Mutational analysis of an antibody Fv modelled against a Microvirga protease inhibitor

Target, an AprI/Inh family metalloprotease inhibitor from Microvirga: MISKDDPGPPAPSAGPAHESPPGVFTAPKRASSFAGSWRATDSKGVSCTIHLSSVSSLDLYKASISKCASESLRNVNTWSFSPDRIVLFSRGSEIAQLSGTEASLRGTLGTSGLALTMTR

Starting Fv: VH: EVHLVESGGALVKPGGSLKLSCAASGFPISTNSMSWVRQTPDKRLEWVATIIGSGSRIYYPDSVKGQFTISRDNAKNTLYLQMSSLKSEDTAMYYCSISDSDVKDYWGQGTSVTVSS VL: DVLMTQTPLSLPVSLGDQASISCKSSQSLVDLDGGTWFEWYLQKPGQSPKLLVYKVSDRASGVPDRFSGSGSGTDFTLKISRVEAEDLGTYYCFQYQLSNQAFGGGTKLEIK

The two are predicted to dock like this:
């Protein structure tokens, strides 16, 4: 038996005071619950400020980047929301997938595999 | 090296159907944005379909919505465009393109579709 | 849908001239997406389009510094400081806004 999607365990929580189990969003969840400014930091300590906007077309939302030292994140321009994850894109190509809470998101950068944390 | 090859273009009658393929080599395509763009005889470029990420989101302009279907087989590293109810204004060179996270665009050489009585 | 209008449609030049190509969008591209994903492509005869400039002003890899992009809102410009023979072809502007994508109508750069 082979699983088509075989996700590994979520990244360990290093999060703030209010947490839910890894890989589970608290209900009810909407894209607007995650909108706003976030600090994104990879496992090498390189960081950017990411603004997730509620401006959308067909479940794809605008994003912008500032104060960014990450070559991986500097071209993020959109994001998407689903019940189990947030995905960051550059022109529709996936940069990162993250899950967690409205205050603390954890995931990995694209093909590099570096851990990525977003907090606010 | 990334290489894209389109195929399946043909001369078809109005109302006909055609399926285009775009075979990618040089890297796996599973998380990248892939698009079909057509160039009409007057040299205008027109976006006609995009599939993004791992295939969960698909977009079309209104001009082809309900007429064209984009799909992707990641195991074969191949993008498709199913076209139905073809009209003369669908006559064009059809390019596939792929974008990666480093803002590098790759385009094929195109496959020609002619819709004529 | 966003309409992209390029001018001029044809731009005859002599080699070594400066060239300037304009693209106007029917909607502001800056305030709607929190940033501006606006591009310029060059299509040489017999070839597929190639990316020259992205994010309004960033040159793609390998593009010479004689190409410069600028603009904001609805008005965008590509300048070529000294036209060379390999610059001839048709230039297209392009916007990518969420799920909507649109090209301009093209500007053919050709020898006088």
């Amino acid at each position: 038996m082979i699983s088509k999607d075989d996700p590994g365990p979520p990244a360990p929580s290093a999060g703030p005071a209010h947490e839910s189990p890894p890989g589970v969003f608290t209900a009810p969840k909407r894209a607007s619950s995650f909108a706003g400014s976030w600090r994104a930091t990879d496992s090498k300590g390189v960081s950017c400020t990411i603004h997730l906007s509620s401006v959308s077309s067909l479940d794809l939302y605008k994003a912008s980047i500032s104060k960014c030292a990450s070559e991986s994140l500097r071209n993020v321009n959109t994001w998407s929301f689903s019940p189990d994850r947030i995905v960051l894109f550059s022109r529709g190509s996936e940069i990162a997938q993250l899950s967690g809470t409205e205050a603390s998101l954890r995931g990995t950068l694209g093909t590099s595999g570096l851990a990525l944390t977003m907090t606010r | 090296e990334v290489h894209l090859v389109e195929s399946g273009g043909a001369l078809v009658k109005p109302g006909g159907s055609l399926k285009l393929s775009c075979a990618a080599s040089g890297f796996p395509i599973s998380t990248n944005s892939m698009s079909w763009v057509r160039q009409t005889p007057d040299k205008r470029l027109e976006w006609v379909a995009t599939i993004i990420g791992s295939g969960s989101r698909i977009y079309y302009p209104d001009s082809v919505k309900g007429q064209f279907t984009i799909s992707r087989d990641n195991a074969k590293n191949t993008l498709y465009l199913q076209m139905s109810s073809l009209k003369s204004e669908d006559t064009a060179m059809y390019y596939c393109s792929i974008s990666d996270s480093d803002v590098k665009d790759y385009w094929g050489q195109g496959t020609s579709v002619t819709v004529s009585s | 849908d966003v309409l992209m209008t390029q001018t001029p449609l044809s731009l005859p030049v002599s080699l070594g001239d400066q060239a300037s190509i304009s693209c106007k969008s029917s909607q502001s591209l800056v305030d709607l997406d929190g940033g501006t994903w606006f591009e310029w492509y060059l299509q040489k005869p017999g070839q597929s389009p190639k990316l020259l400039v992205y994010k309004v002003s960033d040159r793609a890899s390998g593009v010479p510094d004689r190409f410069s992009g600028s603009g904001s809102g609805t008005d965008f410009t590509l300048k070529i400081s000294r036209v060379e023979a390999e610059d001839l072809g048709t230039y297209y502007c392009f916007q990518y806004q969420l799920s909507n994508q649109a090209f301009g109508g093209g500007t053919k750069l050709e020898i006088k």

The site centred on the target's R91–G92 loop and adjoining strand residues S93 and E94, flanked by L58 and L60 on one side and helical R74 and N75 on the other. Initially, VH CDR-H1 and CDR-H2 hydrogen-bonded along target R91–E94, while VL W37 and VL Y96 packed against target R91. Numbering is sequential along each chain, and binder residues are marked VH or VL. All structures and outcomes were computed from models of the interface, and none was measured. Each trial was compared with the best design so far, called the template.

In the first trial, where VH R57Y was made, predicted affinity climbed. The CDR-H2 arginine had only grazed target D59, S80 and F81, whereas the tyrosine packed on target D59 and L60. An aromatic ring probably covered the leucine better than a flexible, charged side chain. Although VH S33 lost its hydrogen bond to the target R91 backbone, this variant became the template.

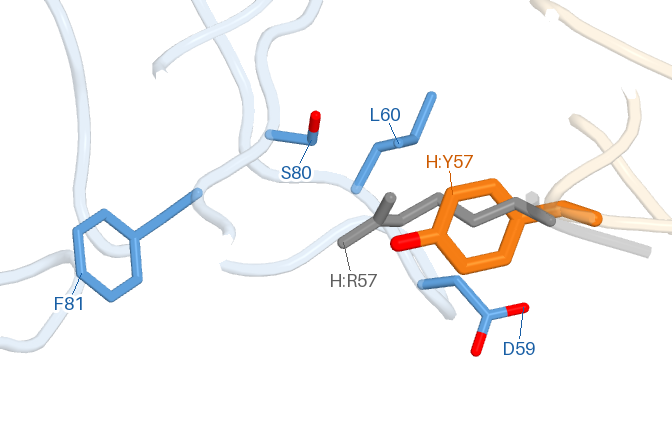
VH R57Y beside target D59, L60, S80 and F81, with the old side chain gray, the new one orange and target residues blue. These views use one predicted model apiece and draw its polar contacts as dashes; the text follows the consensus of the predictions, so the two can differ.

Our calculations indicated that VH D102L + VL L98V favored complex formation. In CDR-H3, the aspartate had made no steady contact, while the leucine packed on target E71, perhaps helped by the removal of a negative charge near that glutamate. In CDR-L3, the shorter valine gave up packing on target L58 and L60 and only brushed target S57 and L58. VH S33 also regained its bond. Neither mutation was tested alone, and both were carried forward.

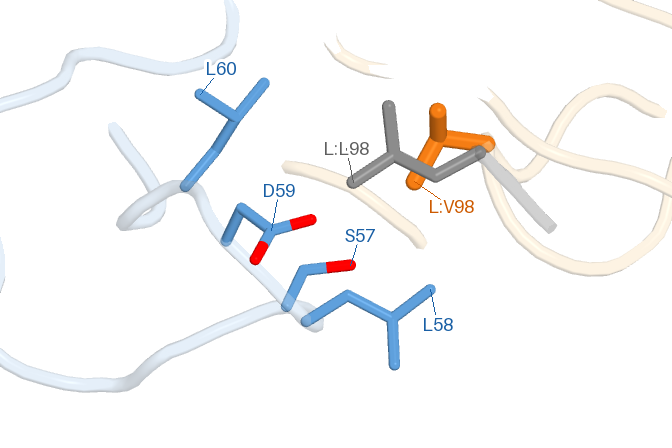
VL L98V with target S57, L58, D59 and L60.

With VH S99N + VH S101I, the binder was predicted to hold the target more firmly. In CDR-H3, VH N99 kept the serine's backbone hydrogen bond to target S93, and added packing on target R91 and a bond to its backbone. VH I101 extended the serine's packing on target I95 to S93 and T111, and its backbone bonded to target N75. Better polar reach and broader nonpolar contact plausibly outweighed losses elsewhere, and the pair entered the template.

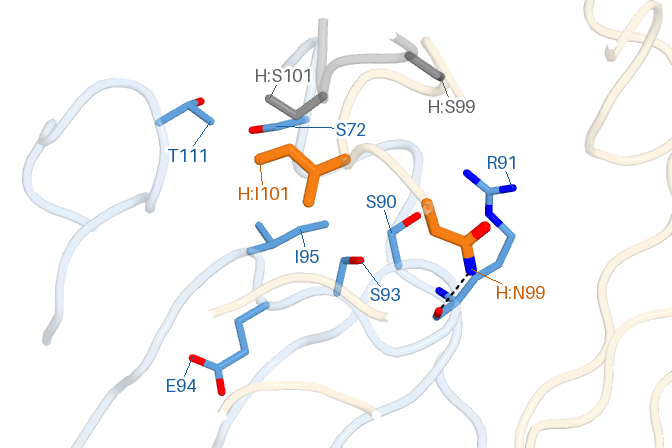
VH S99N + VH S101I among target residues including R91, S93, I95 and T111.

Where VH S33R + VH Y59I was made, predicted affinity fell sharply, and no reliable binding arrangement emerged. VH S33 had packed on target G92 and hydrogen-bonded to target R91 and S93, while VH Y59 had only skimmed target D59 and L60. A long, positive side chain may not have fitted so near target R91, although the effects were not separated. The template was retained.

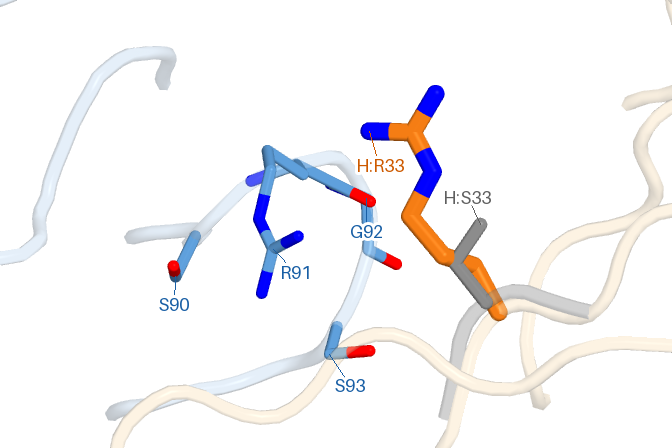
VH S33R laid onto the template's pose, with target S90, R91, G92 and S93.

Our calculations indicated that VH N32L + VL D33L strongly disfavored complex formation. In CDR-H1, VH N32 had packed on target S93, which the leucine hardly reached. In CDR-L1, VL L33 packed on target H51, S53 and K62–S64, where the aspartate had made only faint contact with target S57. However, the binder shifted, and VH N99 and VH D100 lost their hydrogen bonds to the target's R91–S93 stretch. The new peripheral packing apparently did not make up for this, and the pair was dropped.

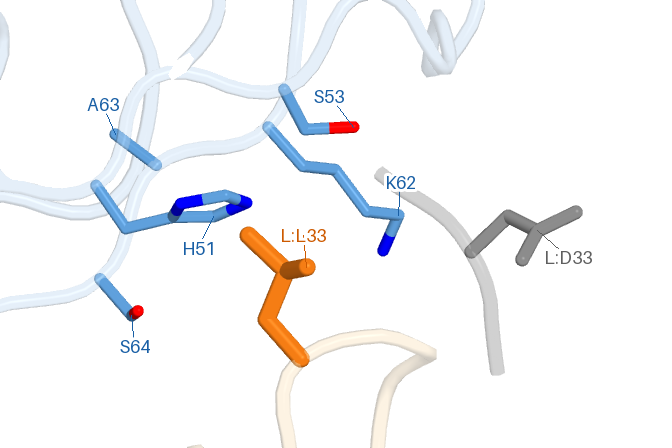
VL D33L with target H51, S53, K62, A63 and S64, the earlier binder laid onto the new pose.

With VL S99G, the binder was predicted to grip the target more tightly. The glycine surrendered most of the serine's contact with target L58, but neighboring VL V98 now packed on that leucine. Extra room or flexibility in CDR-L3 may have allowed this better nonpolar pairing. The mutation was kept.

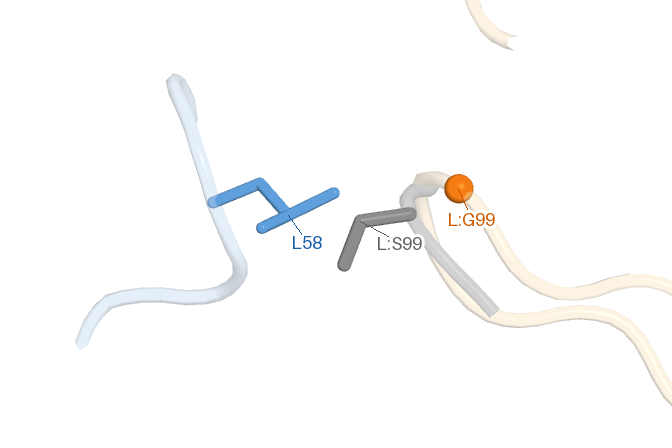
VL S99G beside target L58.

Where VL D33L was made alone, predicted affinity slipped. In the current template, the aspartate packed on target S53 and K62 and shared a backbone hydrogen bond with target A63. Leucine again spread across target H51, S53 and K62–S64, but lost that bond and removed a negative charge near the lysine, which may explain the decline. The milder loss suggested that VH N32L had contributed to the earlier one, though the templates differed. The aspartate stayed.

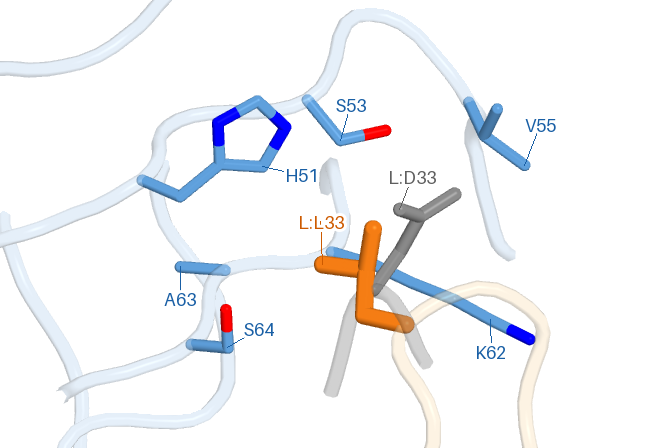
VL D33L with target H51, S53, V55, K62, A63 and S64.

Our calculations indicated that VL G35N + VL T36E heavily disfavored complex formation, leaving no dependable model of the complex. VL G35 had hydrogen-bonded through its backbone to target N77, whereas VL T36 had no stable contact. This close approach by CDR-L1 may require glycine, but the glutamate could also have been responsible. Neither mutation was adopted.

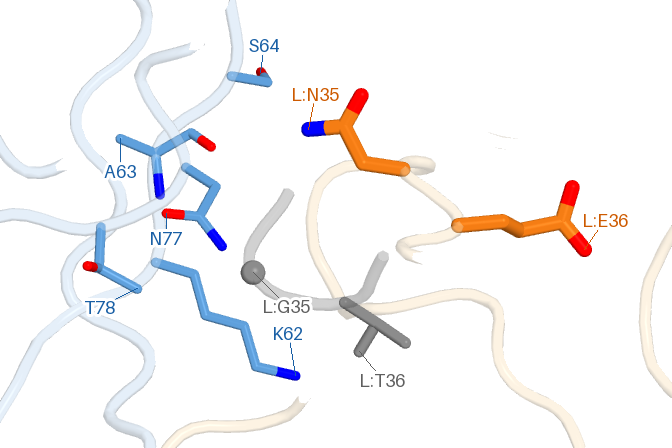
VL G35N + VL T36E laid onto the template's pose, with target K62, A63, S64, N77 and T78.

With VH D100Y + VL E39W, the binder was predicted to hold the target far less firmly and could not be placed with confidence. The VH D100 backbone had bonded to target R91, which VL E39 touched lightly. Replacing these acids with bulky aromatics may have crowded the space around the arginine and removed favorable charge. The template was unchanged.

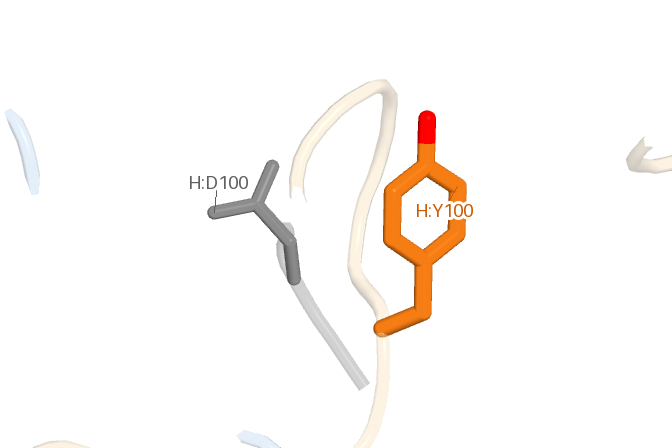
VH D100Y, with no target residue close enough to be drawn.

Where VH D100N + VL G34F was made, predicted affinity was roughly preserved. VH N100 retained the backbone bond to target R91, so that bond did not require an acid. VL F34 packed on target K62, N77 and T78, an area the glycine had scarcely touched. Lost hydrogen bonds from VH N99 and VH I101 may have offset this gain, and the pair was not carried forward.

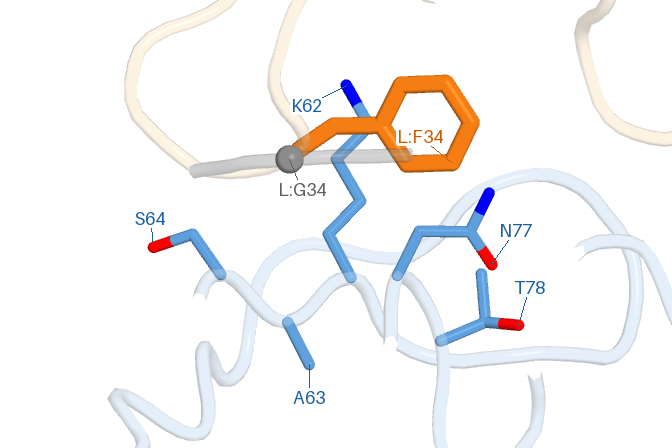
VL G34F with target K62, A63, S64, N77 and T78.

Our calculations indicated that VH S54A + VH L102I disfavored complex formation. VH A54 kept the serine's backbone bond to target E94. VH I102 packed on target S72 but not E71, whereas the leucine had reached both. Branching nearer the backbone may have shortened its reach, although loss of the serine hydroxyl could also have mattered. Both mutations were discarded.

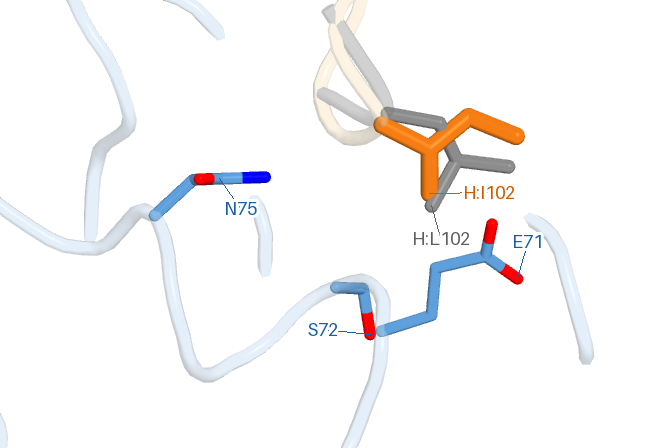
VH L102I with target E71, S72 and N75.

With VH S33T + VH V103F, the binder was predicted to hold the target much more weakly, and no credible arrangement was found. VH S33 had lain against target R91–S93, and VH V103 against target N75. Both replacements added bulk, so either could have crowded the interface. As with arginine, enlargement of VH S33 accompanied a large loss, but was not tested alone. The template stood.

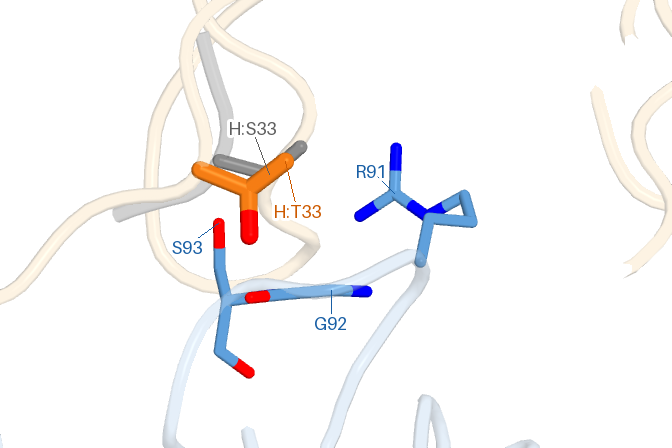
VH S33T laid onto the template's pose, with target R91, G92 and S93.

Where VH I52W + VL D33T was made, predicted affinity dropped steeply. In CDR-H2, tryptophan retained the isoleucine's packing on target L60 and G92 and added target T78 and F89. VL T33 still packed on target K62 but, like leucine, lost the backbone bond to target A63. VH N32, VH Y59 and VH L102 also lost contacts, suggesting that the larger ring or altered CDR-L1 disturbed the wider fit. The pair was set aside.

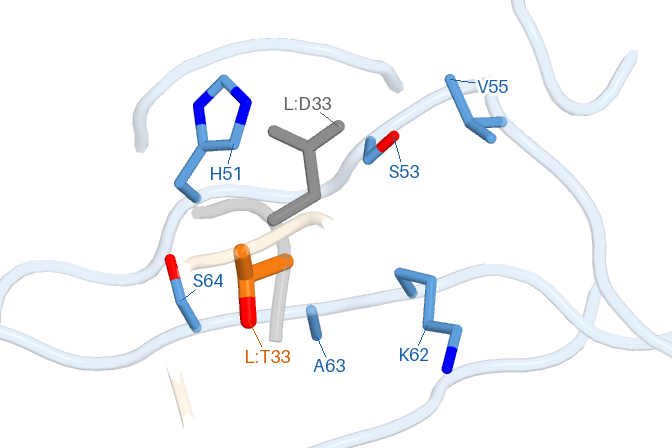
VL D33T with target H51, S53, V55, K62, A63 and S64.

Our calculations indicated that VL D58R disfavored complex formation. The CDR-L2 aspartate had formed a salt bridge with target R74, and arginine put a like charge there instead. Hydrogen bonds from VL Y54 to target R74 and from VL K55 to target N75 also disappeared, consistent with repulsion loosening this edge. The aspartate was retained.

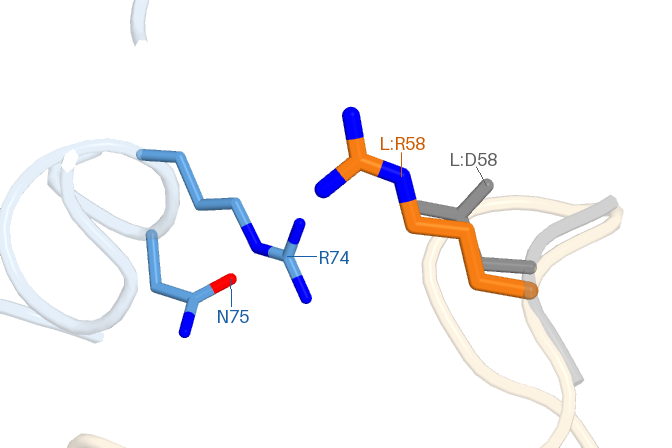
VL D58R with target R74 and N75.

With VH G55A, the binder was predicted to hold the target about as firmly. The CDR-H2 glycine had no persistent contact, and the added methyl group brought only marginal contact with target E94, probably too little to matter. The mutation was not adopted.

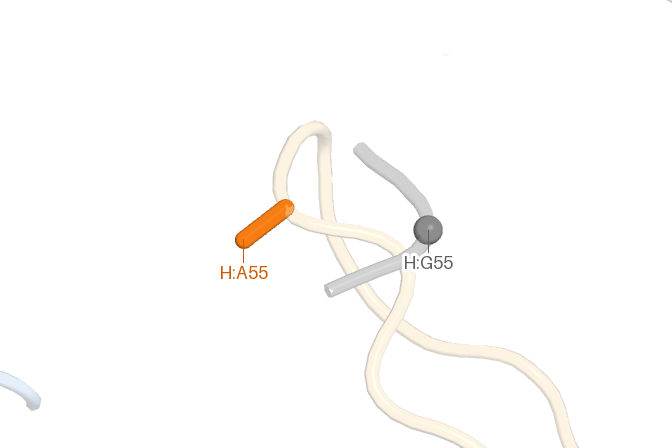
VH G55A, the earlier binder laid onto the new pose, with no target residue close enough to be drawn.

The best design carried VH R57Y + VH S99N + VH S101I + VH D102L + VL L98V + VL S99G. It had a confidently modelled interface and was predicted to bind far better than the starting Fv.

Final Fv: VH: EVHLVESGGALVKPGGSLKLSCAASGFPISTNSMSWVRQTPDKRLEWVATIIGSGSYIYYPDSVKGQFTISRDNAKNTLYLQMSSLKSEDTAMYYCSINDILVKDYWGQGTSVTVSS VL: DVLMTQTPLSLPVSLGDQASISCKSSQSLVDLDGGTWFEWYLQKPGQSPKLLVYKVSDRASGVPDRFSGSGSGTDFTLKISRVEAEDLGTYYCFQYQVGNQAFGGGTKLEIK

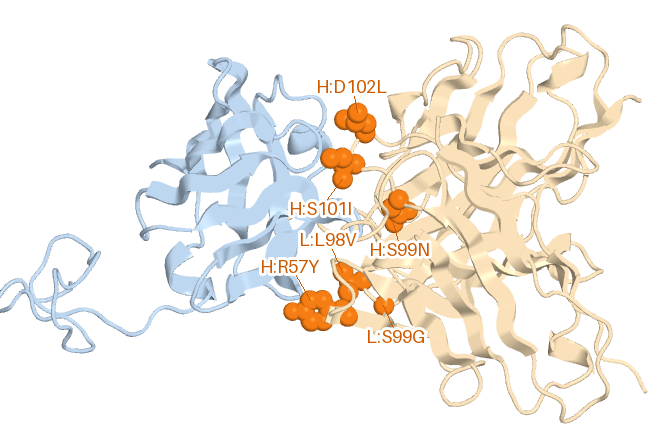
The final complex, with the target pale blue, the binder pale orange and side chains that differ from the start as orange spheres.

Overall, the predictions favored a close, hydrogen-bonded fit along target R91–E94, supplied by VH T31, VH S33, VH G53, VH S54, VH N99 and the VH D100 backbone, with VL W37 and VL Y96 packed on the arginine. Around this core, they favored an aromatic at VH 57 against target L60, aliphatic residues at VH 101 and VH 102 against target I95 and E71–S72, and VL V98 followed by glycine near target L58. They also favored keeping aspartate at VL 33 near target K62 and at VL 58 opposite target R74. The models argued against a positive charge at VL 58 and, less certainly because the mutations were paired, against added bulk at VH 33, VH 52, VH 103, VL 35 or VL 39. Extra packing brought no predicted benefit when it came at the cost of hydrogen bonds to the target's central loop or the A63 backbone.